Student: The target is quinoprotein glucose dehydrogenase from Pseudomonadota, with this sequence: MPSKKKIAGPEDVEPVTVGTVRYEAPHWGKAMGLGQNGGHVTAVDIATGKPLWTVELYKIEYRPNMEADKQDTFITSLTFDADHSRLVAQNDRGLRFALDLFSRKVTPL

The starting minibinder is: SRFEQFKQALREILASPGKLESLYELVKNAKSNEEIFRILKQFLKDNGKDVAAGVTAKELMAMVVADPEAFELVHQLYQRLDAIAAAQ

A model of the two together, with the target as the first chain:
């Protein structure tokens, strides 16, 4: 088993806790009914464990071919920018997106 | 508590189309959450609700993020202001 290969699929993203909410970047949005794998941030109420809302940070424009899973683009990191009350996510193509916590609007960075 | 009074003041704004329109006119050109919160603090003071005196805009933002009810109220406020902006 090659030590440098990842387990099948992307690694879990470290959640970010802000106040009473845990922000997660789930990978498998199609299984969640969201229309694409990758690009989601879910806010979870820490006390209840219930999801509060989900935001799509970017739309994957799937080309019509047989290998849609090769086109999945996953978030690789999530951090909190306290000065602007926003989350910053980076994906595996190196693109960065800001999610404003008050408006829930997404801005490419 | 003053923070509970702040939350009540938010509920009153959300229940008042006139206050929402007035607040929109003040924040429509704001460039940051901090600027919006500074304007909100002054709006409340001008409306007899000096409930955030002694708290900076950034401190108020942090208090809101840490309180689930306040967080929801502020998000609703942002949604209402966005709806007004979209109708322009």
């Amino acid at each position: 088993m090659p030590s440098k290969k990842k387990i099948a699929g992307p690694e879990d993203v470290e959640p970010v806790t802000v106040g009473t909410v845990r922000y997660e970047a789930p990978h498998w949005g199609k299984a969640m009914g969201l229309g694409q794998n990758g690009g989601h941030v879910t806010a979870v109420d820490i006390a209840t464990g219930k999801p509060l809302w989900t935001v799509e940070l970017y739309k994957i424009e799937y080309r019509p071919n047989m290998e849609a899973d090769k086109q999945d683009t996953f978030i690789t990191s999530l951090t909190f920018d306290a000065d602007h009350s926003r989350l910053v996510a980076q994906n595996d193509r190196g693109l960065r997106f800001a999610l404003d916590l008050f408006s829930r609007k997404v801005t490419p960075l | 508590s003053r923070f509970e009074q702040f939350k009540q003041a938010l509920r009153e704004i959300l229940a008042s189309p006139g206050k929402l329109e007035s607040l929109y006119e003040l924040v429509k050109n704001a460039k940051s959450n901090e600027e919006i919160f500074r304007i909100l603090k002054q709006f409340l003071k001008d409306n007899g609700k000096d409930v955030a005196a002694g708290v900076t805009a950034k401190e108020l933002m942090a208090m809101v993020v840490a309180d689930p009810e306040a967080f929801e109220l502020v998000h609703q406020l942002y949604q209402r202001l966005d709806a007004i902006a979209a109708a322009q």

Tutor: All the structures and outcomes here are computed predictions, and none has been tested experimentally.

Student: Binder Val64, in helix 4, rests against the target's Phe102. What is the expected binding outcome of V64Y relative to the starting design, our baseline?

Tutor: Likely much impaired. The candidate has no reliable docked position, so its contacts can't be read. A tyrosine ring may simply be too bulky for the space beside Phe102.

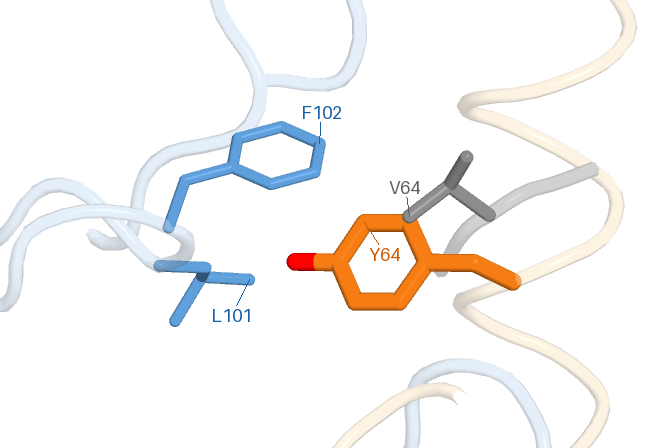
V64Y beside target Leu101 and Phe102, with the old side chain in gray, the new one in orange and target residues in blue. Dashes in these pictures mark polar contacts in a single prediction; only those that persist from model to model count as bonds in the text.

Student: Binder Tyr78, in helix 5, lies against target Phe102 and Ser103. What's Y78H likely to do to binding?

Tutor: Likely diminish it sharply. Histidine still touches both residues, so the contacts alone don't explain the drop. Its smaller, more polar ring may cover Phe102 less well.

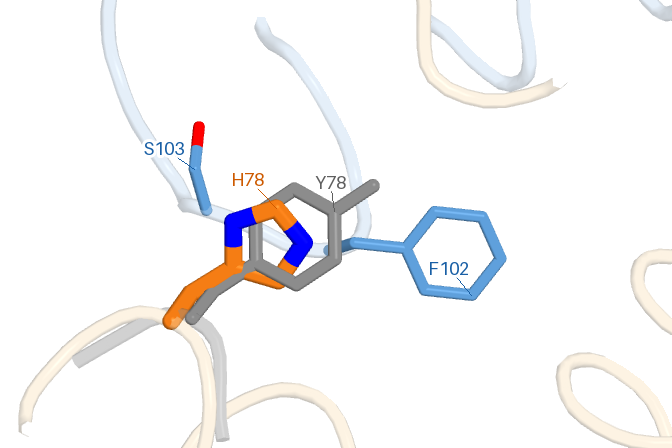
Y78H with target Phe102 and Ser103.

Student: Binder Asn33, in helix 3, hydrogen-bonds to the target's Asp100 and His84 backbone, and also touches Phe102. Verdict on N33Y?

Tutor: Strongly detrimental, by prediction. No convincing bound arrangement emerges. Asparagine's compact amide suits two nearby polar partners, and a large, rigid tyrosine probably can't reproduce that geometry.

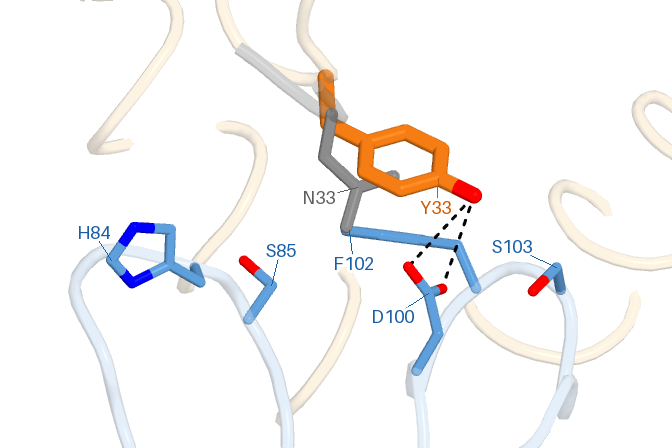
N33Y among target His84, Ser85, Asp100, Phe102 and Ser103.

Student: Binder His75, in helix 5, hydrogen-bonds to the backbone of target Phe102 and leans on Arg104. Is H75N an upgrade over the baseline for binding?

Tutor: No, it's a large predicted downgrade. Asparagine only grazes target Leu101 and Phe102, and the binder shifts. Binder Asn33 loses its bond to target His84, binder Lys58 its salt bridge to target Asp83, and binder Met61 its contact with Phe102. The histidine's reach to the target backbone seems to help hold the whole interface in register.

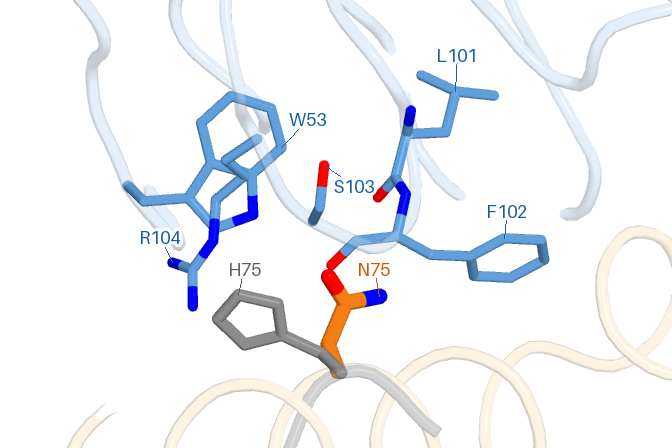
H75N with target Trp53, Leu101, Phe102, Ser103 and Arg104.

Student: Binder Val65, in helix 4, sits against target Val18 and Phe102. Does V65A favour or disfavour binding?

Tutor: It's expected to disfavour binding heavily. Alanine just brushes target Val18 and Val21. The backbone of binder Ala66 gains a hydrogen bond to target Thr20, but the binder's links from Asn33 to target His84 and from Lys58 to target Asp83 disappear. Valine's two methyl groups probably fill hydrophobic space that alanine can't.

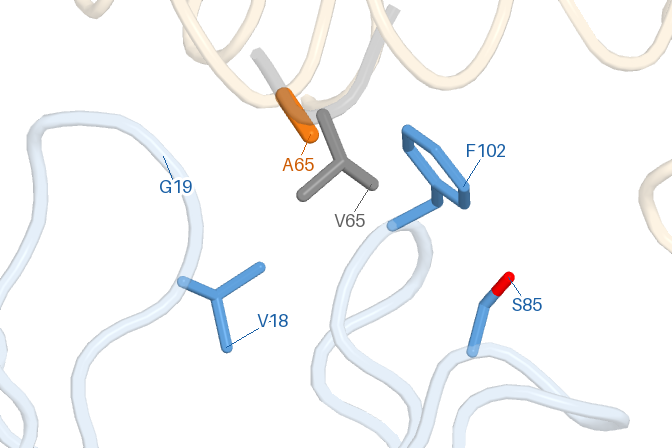
V65A near target Val18, Gly19, Ser85 and Phe102.

Student: Binder Phe37, in helix 3, meets target Phe102. With F37V, is binding increased, decreased or unchanged?

Tutor: Greatly decreased, as modelled. Valine hardly reaches Phe102, and the hydrogen bond to target His84 and the salt bridge to target Asp83 are lost. Binder Pro68 and Phe71 pick up target Val21 and Trp53 respectively, which apparently can't make up for losing the contact between two aromatic rings.

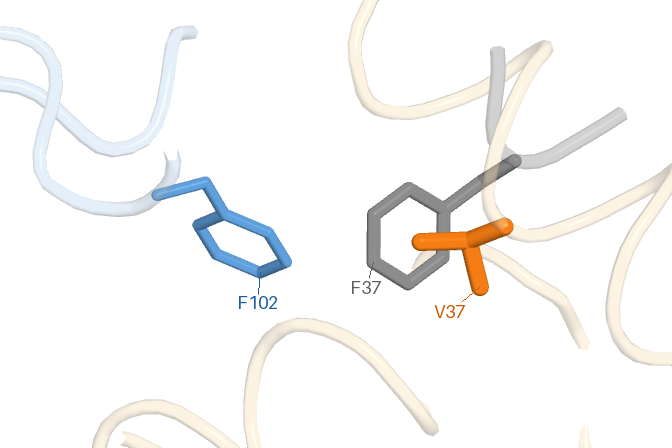
F37V next to target Phe102.

Student: What is the expected outcome of Y78T, which replaces the binder ring lying on target Phe102 and Ser103?

Tutor: Binding is likely much impaired relative to the baseline. Threonine keeps Ser103 but loses Phe102, presumably because it is too short to span both.

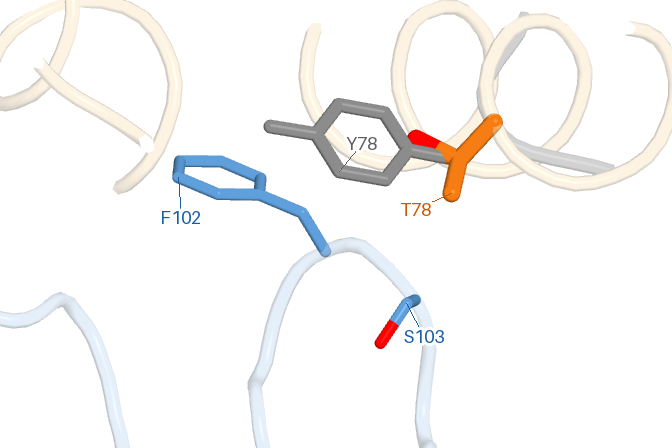
Y78T with target Phe102 and Ser103.

Student: Binder Met61, in helix 4, also touches target Phe102. What's M61L likely to do to binding?

Tutor: Likely diminish it greatly. The candidate doesn't settle into a trustworthy pose, so there are no contacts to explain why. Leucine is also hydrophobic and similar in size, which hints that its forked end fits poorly where flexible methionine lay.

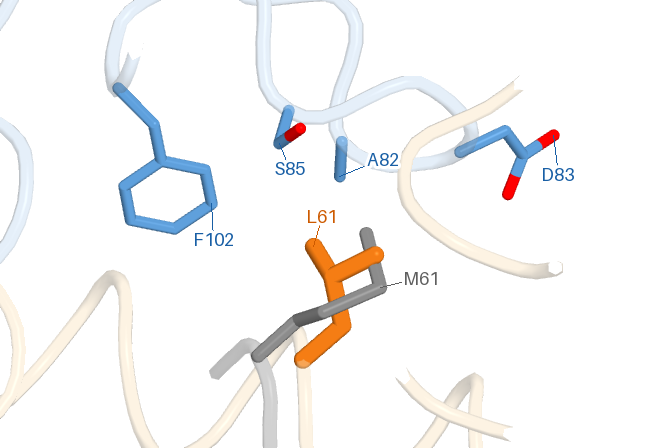
M61L among target Ala82, Asp83, Ser85 and Phe102.

Student: Verdict on M61V, at that same contact with target Phe102?

Tutor: Predicted to be about neutral, so the baseline keeps methionine. Valine maintains the Phe102 contact, although binder Lys58 loses its salt bridge to target Asp83. With valine tolerated and leucine not, shape seems to matter here beyond hydrophobicity. The result also suggests that losing this salt bridge needn't be costly.

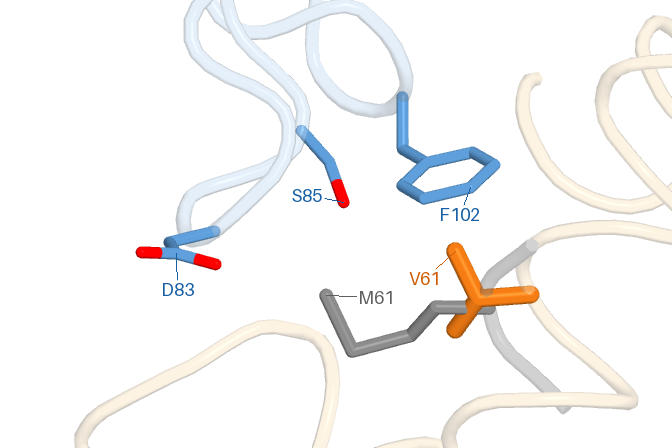
M61V with target Asp83, Ser85 and Phe102.

Student: Back to binder Asn33, with its bonds to target His84 and Asp100 and its contact with Phe102. Is N33K an upgrade for binding?

Tutor: No, it's a steep downgrade in the predictions. Lysine keeps the His84 backbone bond and the Phe102 contact, and lies against Asp100 in a salt bridge. Binder Pro68 and Phe71 gain target Val21 and Trp53, while the bridge to target Asp83 goes. These contacts don't account for the result. Perhaps confining a long, charged side chain costs more than its ion pair returns.

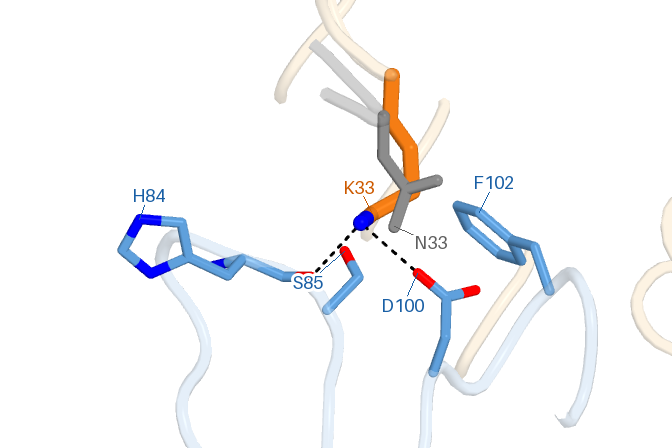
N33K among target His84, Ser85, Asp100 and Phe102.

Student: V64I adds one carbon to the binder valine that rests on target Phe102. Does it favour or disfavour binding?

Tutor: It's predicted to disfavour binding. Isoleucine still touches Phe102, with no change of partner to explain the decline. Taken with the larger penalty for tyrosine, it suggests that this position has little room to spare.

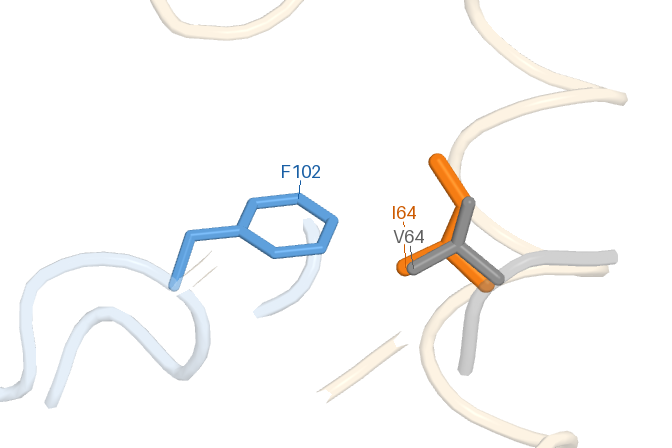
V64I next to target Phe102.

Student: Y78Q puts an amide where the binder's tyrosine meets target Phe102 and Ser103. How would you classify its effect on binding?

Tutor: Predicted binding is greatly decreased, and the candidate can't be placed on the target with any certainty. Glutamine offers length and hydrogen bonding, but lacks the broad aromatic face that this site appears to need.

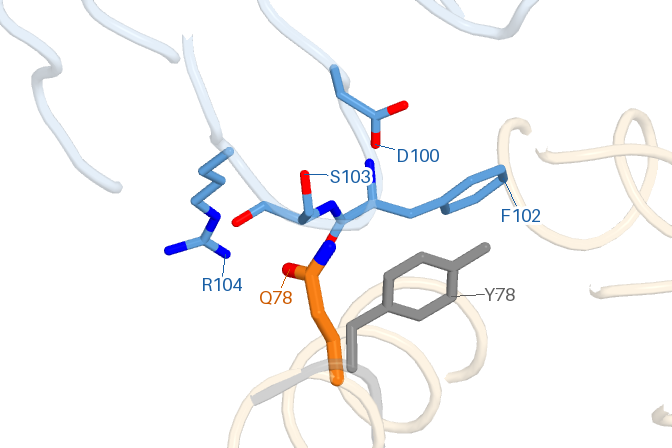
Y78Q laid onto the baseline's pose, with target Asp100, Phe102, Ser103 and Arg104.

Student: And the expected outcome of Y78S, which puts a small hydroxyl side chain in place of that ring on target Phe102 and Ser103?

Tutor: Binding is likely far weaker than the baseline's. Like threonine, serine touches only Ser103. A hydroxyl without the ring seems to leave this side of Phe102 uncovered.

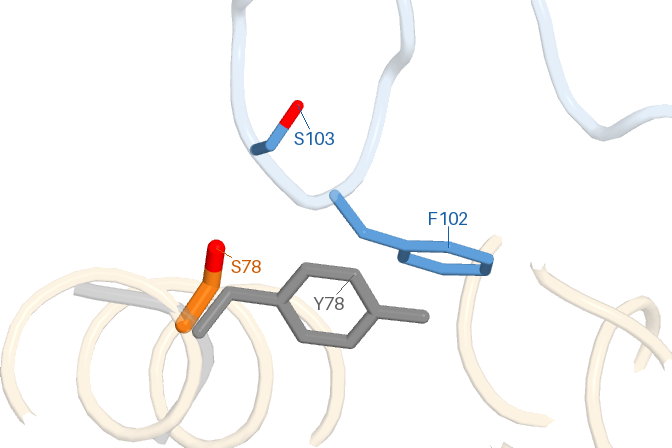
Y78S with target Phe102 and Ser103.

Student: V64S puts a small hydroxyl side chain in place of the binder valine on target Phe102. What's it likely to do to binding?

Tutor: Likely enhance it, and this candidate becomes the baseline. Serine still touches Phe102 and shows no new hydrogen bond to the target, so the contacts give no direct explanation. The size trend offers one: tyrosine does much worse than valine, isoleucine worse and serine better. Less bulk may let Phe102 sit more comfortably.

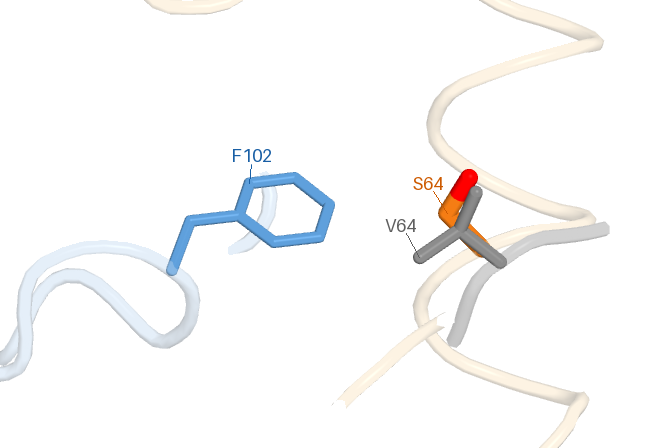
V64S next to target Phe102.

Student: With Ser64 carried forward, binder Tyr78 still lies on target Phe102 and Ser103. Verdict on Y78F?

Tutor: Predicted to be detrimental. Phenylalanine keeps both contacts, but binder Asn33 trades its bond to the target's His84 backbone for one to Ser85, and comes away from Phe102. Only the hydroxyl has been removed, so it may help position the binder. The site seems to want both the ring and the hydroxyl of tyrosine.

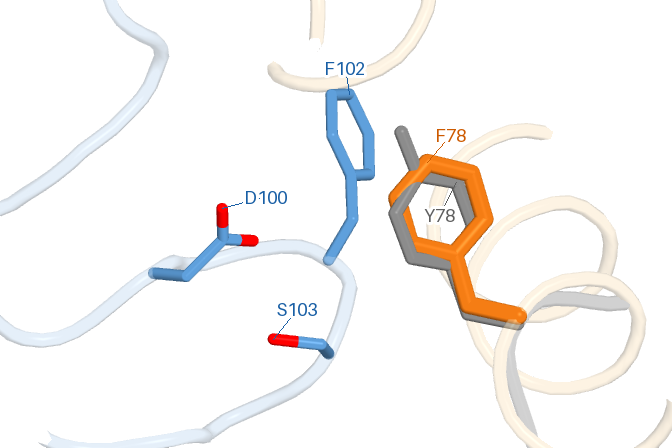
Y78F with target Asp100, Phe102 and Ser103.

Student: Is F37I, replacing the binder ring that meets target Phe102, an upgrade over the baseline?

Tutor: No, it's an expected downgrade. Isoleucine makes no consistent contact with the target. As with valine, a branched aliphatic side chain probably lacks the reach of phenylalanine.

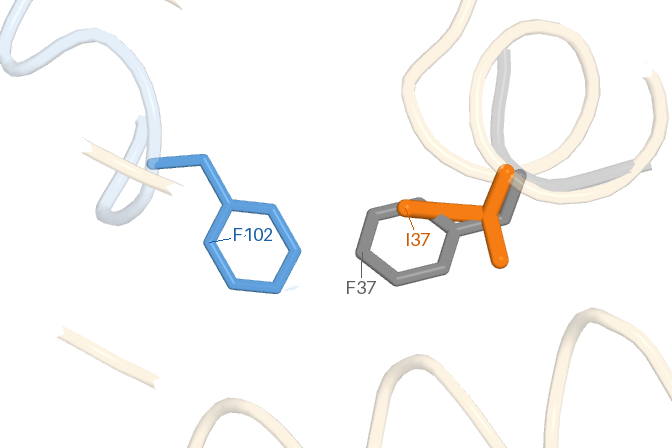
F37I next to target Phe102.

Student: Binder Val65 still contacts target Val18 and Phe102. Does V65A favour or disfavour binding now that Ser64 is its neighbour?

Tutor: It again strongly disfavours predicted binding. This time alanine keeps Phe102 but loses Val18. Binder Met61 moves from target His84 to Ser85, and binder Ala66 forms a backbone-to-backbone hydrogen bond with target Thr20. A large loss in both backgrounds suggests that alanine supplies too little hydrophobic surface here.

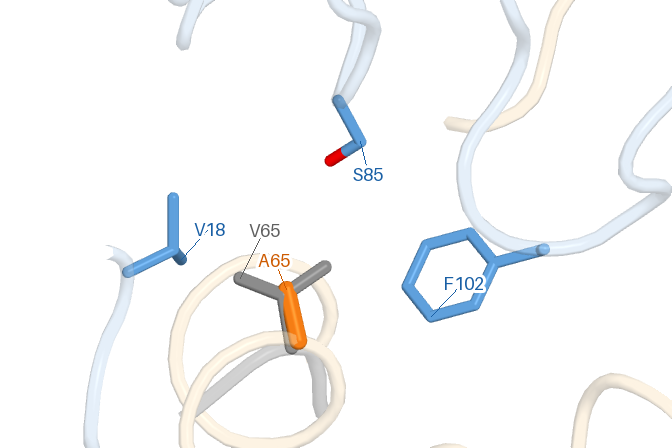
V65A near target Val18, Ser85 and Phe102.

Student: Binder Phe71, in helix 5, presses against target Leu101 and Phe102. With F71L, is binding increased, decreased or unchanged?

Tutor: Increased, by prediction, so the replacement joins the baseline. Leucine keeps both contacts. Binder Val65 moves from target Val18 to Leu101, binder Pro68 gains target Val21, and the backbones of binder Ala66 and target Thr20 form a hydrogen bond. Binder Met61 loses target His84. A smaller hydrophobic side chain may let its neighbours settle closer. The Thr20 bond is unlikely to be enough alone, since V65A produces it too.

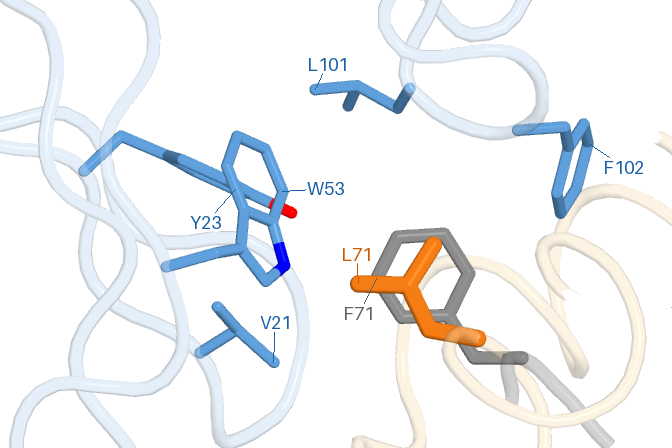
F71L among target Val21, Tyr23, Trp53, Leu101 and Phe102.

Student: Which design comes out best overall?

Tutor: The one carrying V64S/F71L. Its predicted binding is far better than the starting design's, and its interface is modelled with confidence. Its sequence is: SRFEQFKQALREILASPGKLESLYELVKNAKSNEEIFRILKQFLKDNGKDVAAGVTAKELMAMSVADPEALELVHQLYQRLDAIAAAQ

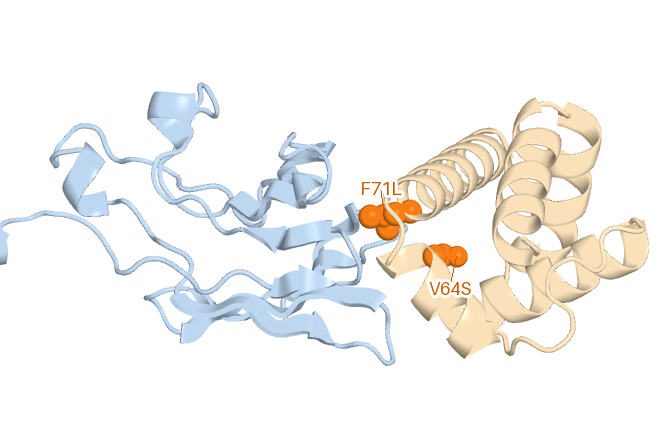
The whole final complex, with the target in pale blue, the binder in pale orange and the V64S/F71L side chains as orange spheres.

Student: So what does this target want from a binder?

Tutor: The predictions favour a well-fitted pocket around the target's loop residue Phe102, built from binder helices 3, 4 and 5. On the binder, that means aromatic reach from Phe37, both the ring and the hydroxyl of Tyr78, and the hydrophobic bulk of Val65. Two positions prefer less volume, with serine at 64 and leucine at 71. Position 61 accepts methionine or valine, and Val74 also lines the pocket, though no candidate varies it.

Around the pocket, they favour polar side chains of matching length: binder Asn33 for the target's Asp100 and His84 backbone, and binder His75 for the Phe102 backbone. Binder Ala66 and Pro68 cover the patch formed by target Val18, Thr20 and Val21. Binder Lys58, Glu72 and Asp82 form salt bridges with target Asp83, Arg104 and Lys105 respectively, but no replacement tests those directly.

The changes to avoid in the binder, by these predictions, are extra bulk at 64, leucine at 61, alanine at 65, a long or bulky residue at 33, and shorter side chains at 37, 75 or 78. Added contacts can accompany a worse outcome, so judge a replacement by how the whole pocket fits around Phe102.